# Tuning a minibinder against a pyridoxamine 5'-phosphate oxidase family protein

The target is a pyridoxamine 5'-phosphate oxidase family protein.

Target sequence: MTGSPTAPTAGPRPRAVRRGDTEHRLAHDADVWVASASADGVPYLVPLSFDWDGETLLMATPGASPTGRNLAATRTTRLGLGPTRDVSMIEGAVEVLPVDALPAERADRFAARAGFDPRVSPTSYLWFRVTPVRVQAWREADELTGRELMRDGRWLG

Starting binder: EMTVEEIIEEFAENFAKHHPGVDPEELKKFLREAVEKNGLGGYALFFDPFYFALNKFAMRYLKRVRR

Predicted structure:
């Protein structure tokens, strides 16, 4: 069943539908907004390309960049996926890996997906592998109730 | 200090090492054309943007040769 193209969808999406929409974006979107902060709390926000393997988002940026320094220091991030009126917000734990630490197949998959290969640039890129621990998704205010899709790394429905 | 040509050569050799099936000499030719056609030679002094552009062109080349 589909909603009418000329009218807003009535009522909020159930969690299972929002999870499916979130997983669709994880599999198909090219970029995600990456929020980080210095140890002193100075915020930073930039988009990064990512590749989702079903469990983690793999990203790459120079270790000396503000995002790279922030994530290496705090080991946590928040990600904004999708448009602001149809958003999935992801809190995640961050692993930092040397550029040569991943199997070639995984790095190749990122390079094909993102359209650049961190391994071949002279800038000292690192991998930042994000494991979601909390996920929330909503469109309009009627979706604020029930927005939590994942808690403590486990999907709720 | 590296010239534009030296940068292209070093990049292509390193790219080919990470991507089986890529002939570094053919990639060098492709990248020289891309740099010339897009007027990027002056960007060699702006290291990160130039290397990022080479990376993007090389990934396009890779898709072309693996079809």
């Amino acid at each position: 069943m589909t909603g009418s193209p000329t009218a807003p969808t009535a009522g909020p999406r159930p969690r299972a539908v929002r999870r499916g929409d979130t997983e669709h974006r994880l599999a198909h979107d090219a970029d995600v907004w990456v929020a980080s902060a210095s140890a002193d709390g100075v915020p930073y926000l930039v988009p990064l390309s990512f590749d989702w393997d079903g469990e983690t988002l793999l990203m790459a940026t120079p270790g000396a960049s503000p995002t790279g320094r922030n994530l290496a220091a705090t080991r946590t991030t928040r990600l904004g996926l999708g448009p602001t009126r149809d958003v999935s917000m992801i809190e995640g734990a961050v692993e930092v890996l040397p550029v040569d630490a991943l199997p070639a197949e995984r790095a190749d998959r990122f390079a094909a997906r993102a359209g650049f290969d961190p391994r071949v640039s002279p800038t000292s890129y690192l991998w930042f592998r994000v494991t979601p621990v909390r996920v929330q998704a909503w469109r309009e205010a009627d979706e604020l109730t029930g927005r939590e899709l994942m808690r403590d790394g486990r999907w709720l429905g | 200090e590296m010239t534009v040509e030296e940068i292209i050569e070093e990049f292509a050799e390193n790219f080919a090492k990470h991507h089986p099936g890529v002939d570094p000499e053919e990639l060098k030719k492709f990248l020289r054309e891309a740099v010339e056609k897009n007027g990027l030679g002056g960007y060699a002094l702006f290291f990160d943007p130039f290397y990022f552009a080479l990376n993007k062109f090389a990934m396009r080349y890779l898709k072309r040769v693996r079809r």

All structures and effects described here are computed predictions, and none has been confirmed by experiment.

## 1. F11W and F15L

This variant is a poorer predicted binder than the starting design, which remains the baseline. Binder F11 and F15, both on helix 1, originally rest against V120 in a target loop. Enlarging one ring and replacing the other with leucine may spoil that hydrophobic fit, but the variant has no reliable placement from which to judge.

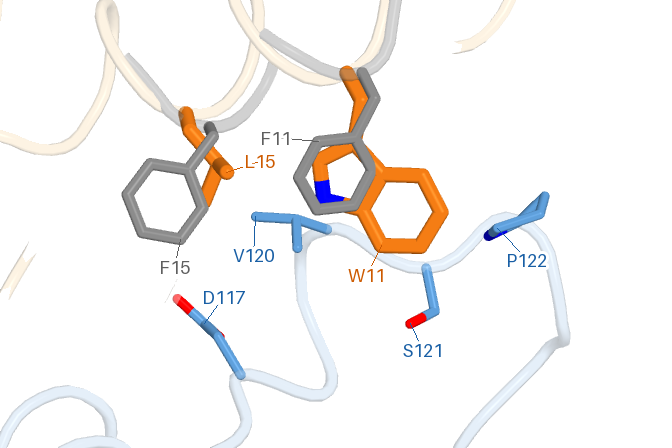
F11W and F15L are overlaid on the earlier pose near target V120 and P122, with old side chains gray, new ones orange and target residues blue. These views use one predicted model apiece and draw its polar contacts as dashes; the description keeps to bonds found in a majority of the models.

## 2. F11I and N14S

The pair underperforms in silico and is dropped. Isoleucine keeps binder position 11 hydrophobic but removes the ring that meets target V120, while serine shortens an asparagine that only grazes target R119 and V120. The binding geometry is uncertain, and neither swap can be singled out.

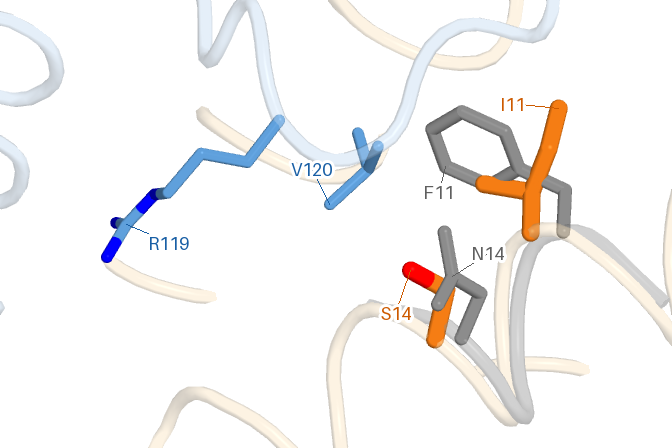
F11I and N14S are superimposed on the earlier pose beside target R119 and V120.

## 3. F11Y, H18R and N55Y

Together these swaps are predicted to be damaging, so the baseline stands. Binder H18 lies against target R119 and V120, where an arginine could meet charge repulsion. On helix 4, N55Y replaces an amide that hydrogen-bonds to target S121 and the D117 backbone. With no dependable pose, the new contacts, including those of binder Y11, are unknown.

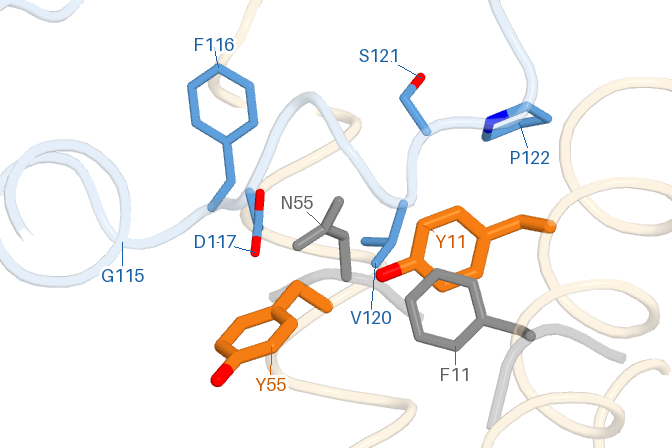
N55Y and F11Y are shown with target G115, F116, D117 and V120.

## 4. F11L and H18E

The modelled interaction gets weaker, and both swaps are discarded. A glutamate at binder position 18 could in principle pair with target R119, but no convincing complex emerges to show it. Losing both rings that lie against target V120 may cost more than the charge offers.

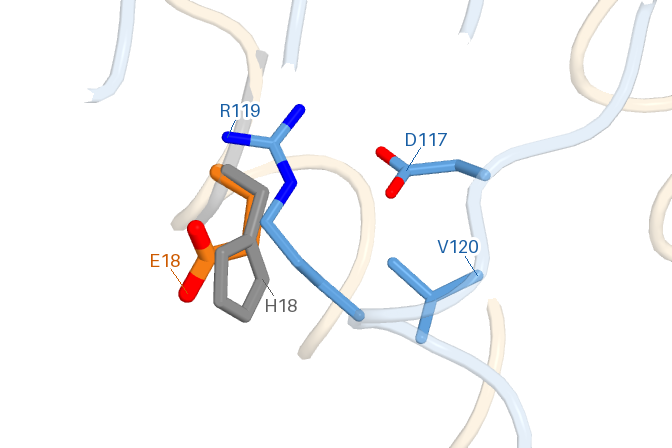
H18E is overlaid on the earlier pose near target D117, R119 and V120.

## 5. F11Y, H19Y and L40A

By the model, this variant is less likely to bind, and it is not kept. Binder H19, in the loop after helix 1, hydrogen-bonds to target D117, whereas L40 on helix 3 has no lasting contact with the target. The variant's position is unresolved, leaving open whether the tyrosines or the smaller alanine are responsible.

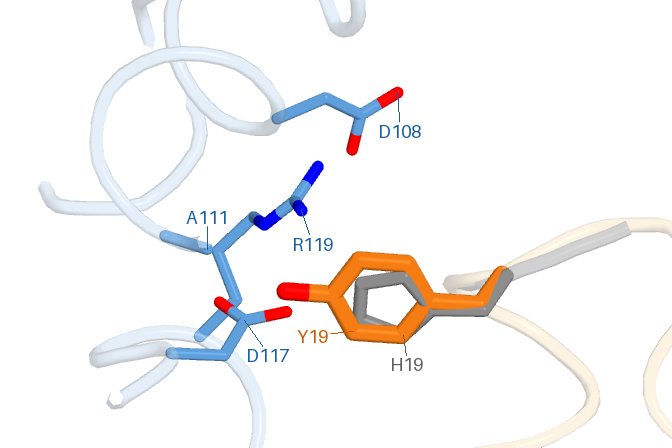
H19Y is placed on the earlier pose beside target D108, D117 and R119.

## 6. N14S and N55Y

The result is a poorer predicted binder, and the starting design stays. Binder N14 contributes little contact, but N55 both nestles against target F116 and D117 and forms hydrogen bonds. A bulky tyrosine may not fit this arrangement, although the pose is too uncertain to show that.

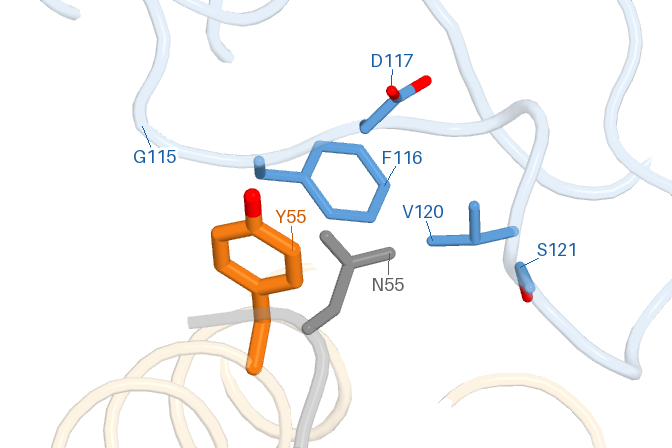
N55Y appears among target F116, D117, V120 and S121.

## 7. H19Y and F47P

This variant outperforms the start by a wide margin in silico and becomes the baseline. Binder Y19 keeps the hydrogen bond to target D117 and now also leans against that residue. Position 47 on helix 4 has no persistent target contact before or after, so proline may act by restraining the binder's backbone.

Elsewhere, binder K56 gains contact with target F116, F11 loosens from target V120, and N55 loses its bond to target S121. H19Y also appears in variant 5, so it cannot simply be credited with the gain.

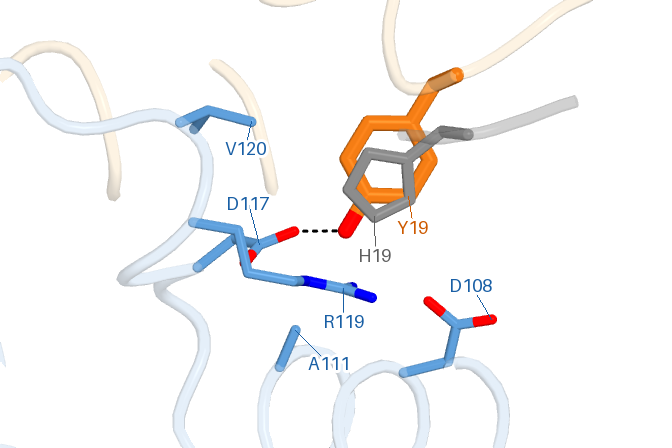
H19Y is shown with target D108, A111, D117 and R119.

## 8. N14S and N55Y

On the new baseline, this pair is predicted to be severely damaging and is again dropped. Binder N14 only brushes target V120, while N55 still contacts target F116 and bonds to the D117 backbone. No credible pose results. The combination has now fared badly in both backgrounds, without separating its swaps.

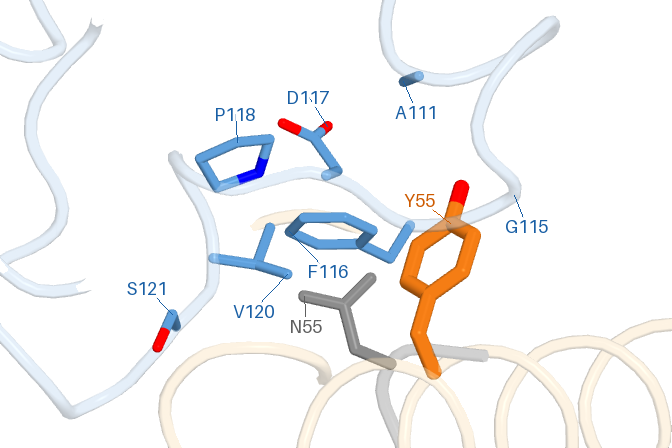
N55Y is drawn near target A111, G115, F116 and D117.

## 9. F11Y, N55Y and R60E

The modelled interaction gets stronger, and all three swaps carry forward. The binder shifts on the target. Its Y11 settles against target V120 and S121, where F11 made only slight contact. Its Y55 spreads over target A111, G115, F116 and D117, trading a hydrogen bond to the D117 backbone for one to the A111 backbone. A broad ring with a polar tip plausibly suits these small residues and their accessible backbone. Binder position 60 still makes no regular contact.

Binder M2 and E10 now reach target P122, and N14 closes on target V120. In exchange, binder H18 leaves V120, and D48 and K56 lose their bonds to target T123 and the A114 backbone. Both tyrosines occur in earlier rejected variants, so their value seems to depend on the surrounding sequence.

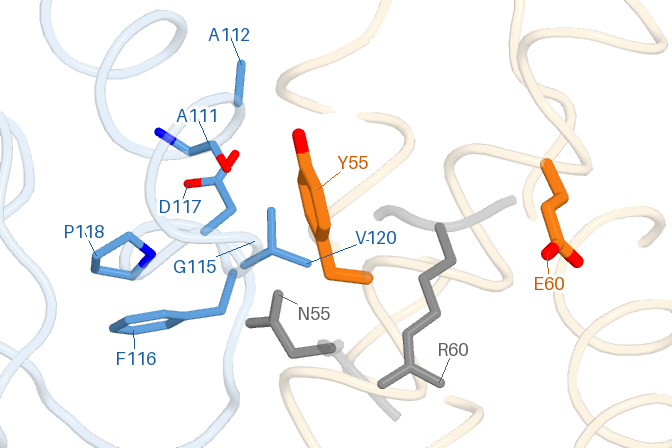
N55Y and R60E are shown with target A111, A112, G115, F116 and D117.

## 10. N14D and F52I

This variant is far less likely to bind, by the model, and the baseline holds. In the shifted pose, binder N14 hydrogen-bonds to the target V120 backbone, and F52 on helix 4 covers target G115 and F116. Aspartate cannot donate a hydrogen bond as asparagine can, and isoleucine branches close to the backbone. Either could matter, but no trustworthy placement is available to tell.

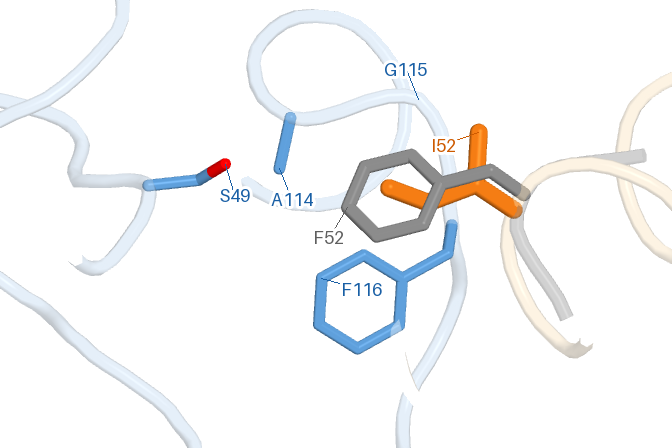
F52I is shown near target S49, A114, G115 and F116.

## 11. E10F and Y19N

These swaps underperform badly in silico and are set aside. Binder E10 on helix 1 lies against target P122, and Y19 bonds to target D117. Asparagine can form hydrogen bonds but may be too short to reach. The variant's docking is unresolved, and the phenylalanine could also contribute.

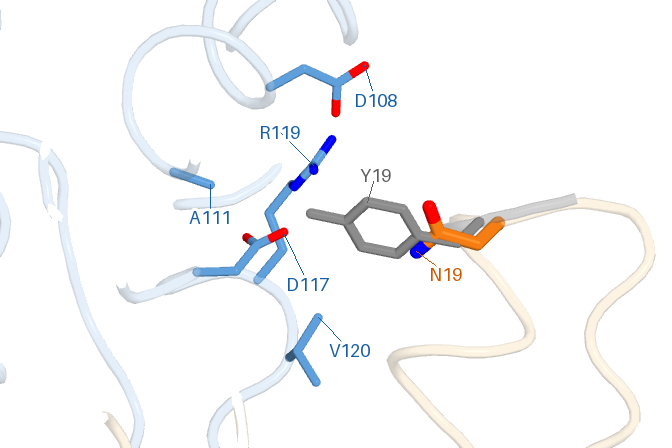
Y19N is superimposed on the earlier pose near target D108, D117 and R119.

## 12. F46V and Y51F

The modelled interaction gets much weaker, so neither swap is retained. Binder Y51 on helix 4 lies along target S121, P122, T123 and Y125, hydrogen-bonding to both the side chain and backbone of T123. Phenylalanine keeps the other contacts but loses T123 entirely, which points to the missing hydroxyl. Binder loop position 46 has no steady contact either way, though an indirect effect of valine remains possible.

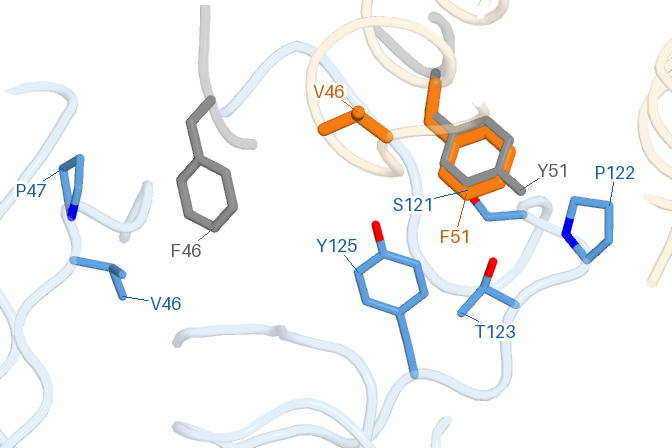
Y51F and F46V are drawn with target S121, P122, T123 and Y125.

## 13. D48E and F52K

The pair is predicted to be advantageous and becomes the baseline. On helix 4, binder D48 hydrogen-bonds to target Y125, whereas the longer E48 only skims target P62 and Y125. Binder K52 keeps contact with target F116, presumably through its hydrocarbon stem, but gives up G115. These reduced contacts do not explain the improvement. They do suggest that position 52 need not be aromatic.

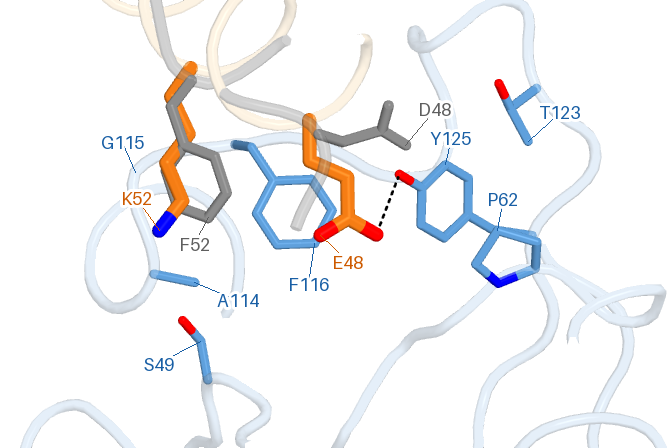
F52K and D48E are shown near target P62, G115, F116 and Y125.

## 14. Y11F, N14S and G41E

This is a much poorer predicted binder, and it is rejected. Binder F11 leaves target V120 and only grazes S121. Binder S14 bonds to the target S121 backbone in place of asparagine's hold on V120. Position 41 on helix 3 makes no consistent contact as either residue.

The pose moves, bringing binder L45 and F46 to target Y44 and binder P47 to target P66. Meanwhile, binder M2, Y19 and Y51 lose their respective contacts with target P122, D117 and S121. The new contacts apparently cannot make up for a looser grip on that loop.

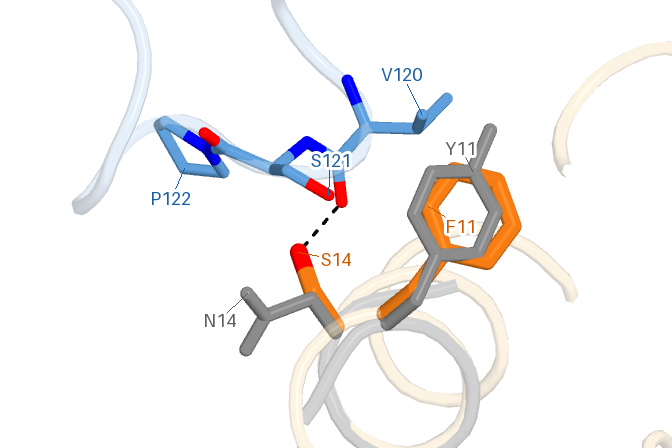
N14S and Y11F are shown near target V120, S121 and P122, with the old binder laid onto the new pose.

## 15. E10F, Y19K and E48D

The combination is predicted to be very damaging, leaving the baseline unchanged. Binder F10 contacts target S121 as well as P122, and D48 recovers its bond to target Y125. Binder K19, however, exchanges the bond to target D117 for a salt bridge with D108, bringing its positive charge close to target R119. Binder F15 also slips off target V120. Repulsion and these losses may outweigh the gains, although no swap is tested alone.

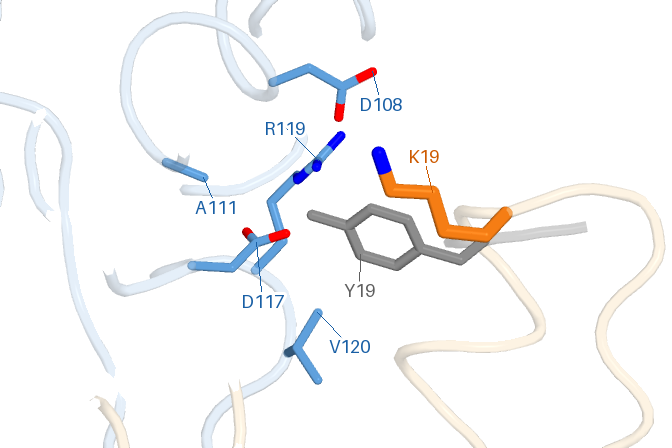
Y19K is shown among target D108, D117 and R119.

## 16. E10D and Y55F

By the model, this variant is less likely to bind, and it is not adopted. The shorter binder D10 scarcely reaches target P122. Binder F55 preserves the ring contacts with target A111, G115, F116 and D117, but lacks the hydrogen bond that Y55 makes in this baseline, to the target A112 backbone. Either loss could account for the decline, which comes despite closer contact between binder Y19 and target D117.

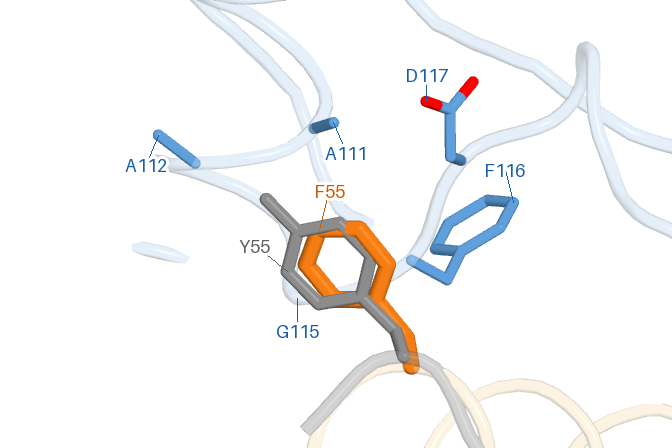
Y55F is drawn with target A111, A112, G115, F116 and D117.

## What the predictions favor

Variant 13 is the best overall, a far better predicted binder than the start, with a confidently modelled interface. It carries F11Y, H19Y, F47P, D48E, F52K, N55Y and R60E.

Final binder: EMTVEEIIEEYAENFAKHYPGVDPEELKKFLREAVEKNGLGGYALFPEPFYKALYKFAMEYLKRVRR

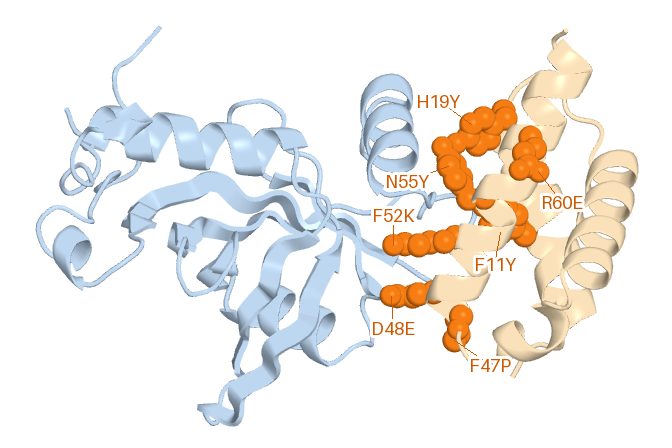
The final complex shows the target in pale blue and the binder in pale orange, with side chains that differ from the start as orange spheres.

The predictions favor a binder that holds the target stretch from A111 to Y125 with helices 1 and 4. Since every variant combines swaps, preferences at single positions are inferences.

Tyrosines that pair ring contact with hydrogen bonding are the main theme: binder Y51 at target P122 and T123, and Y55 across target G115 and F116 with its bond to the A112 backbone. Binder Y19 supplies a neutral bonding partner for target D117. On helix 1, binder Y11, N14 and F15 surround target V120 with aromatic surfaces and an amide that bonds to its backbone. Binder M2 and E10 meet target P122, H18 meets R119, and K52 offers a long side chain to F116. Binder P47 and E60 accompany predicted gains without steady target contact.

The predictions argue against removing the hydroxyls at binder positions 11, 51 and 55, replacing N14 with serine or aspartate, shortening E10 or Y19, and placing positive charge near target R119. An added salt bridge or hydrogen bond does not ensure better predicted binding when the hold on the target's D117 to T123 loop is loosened.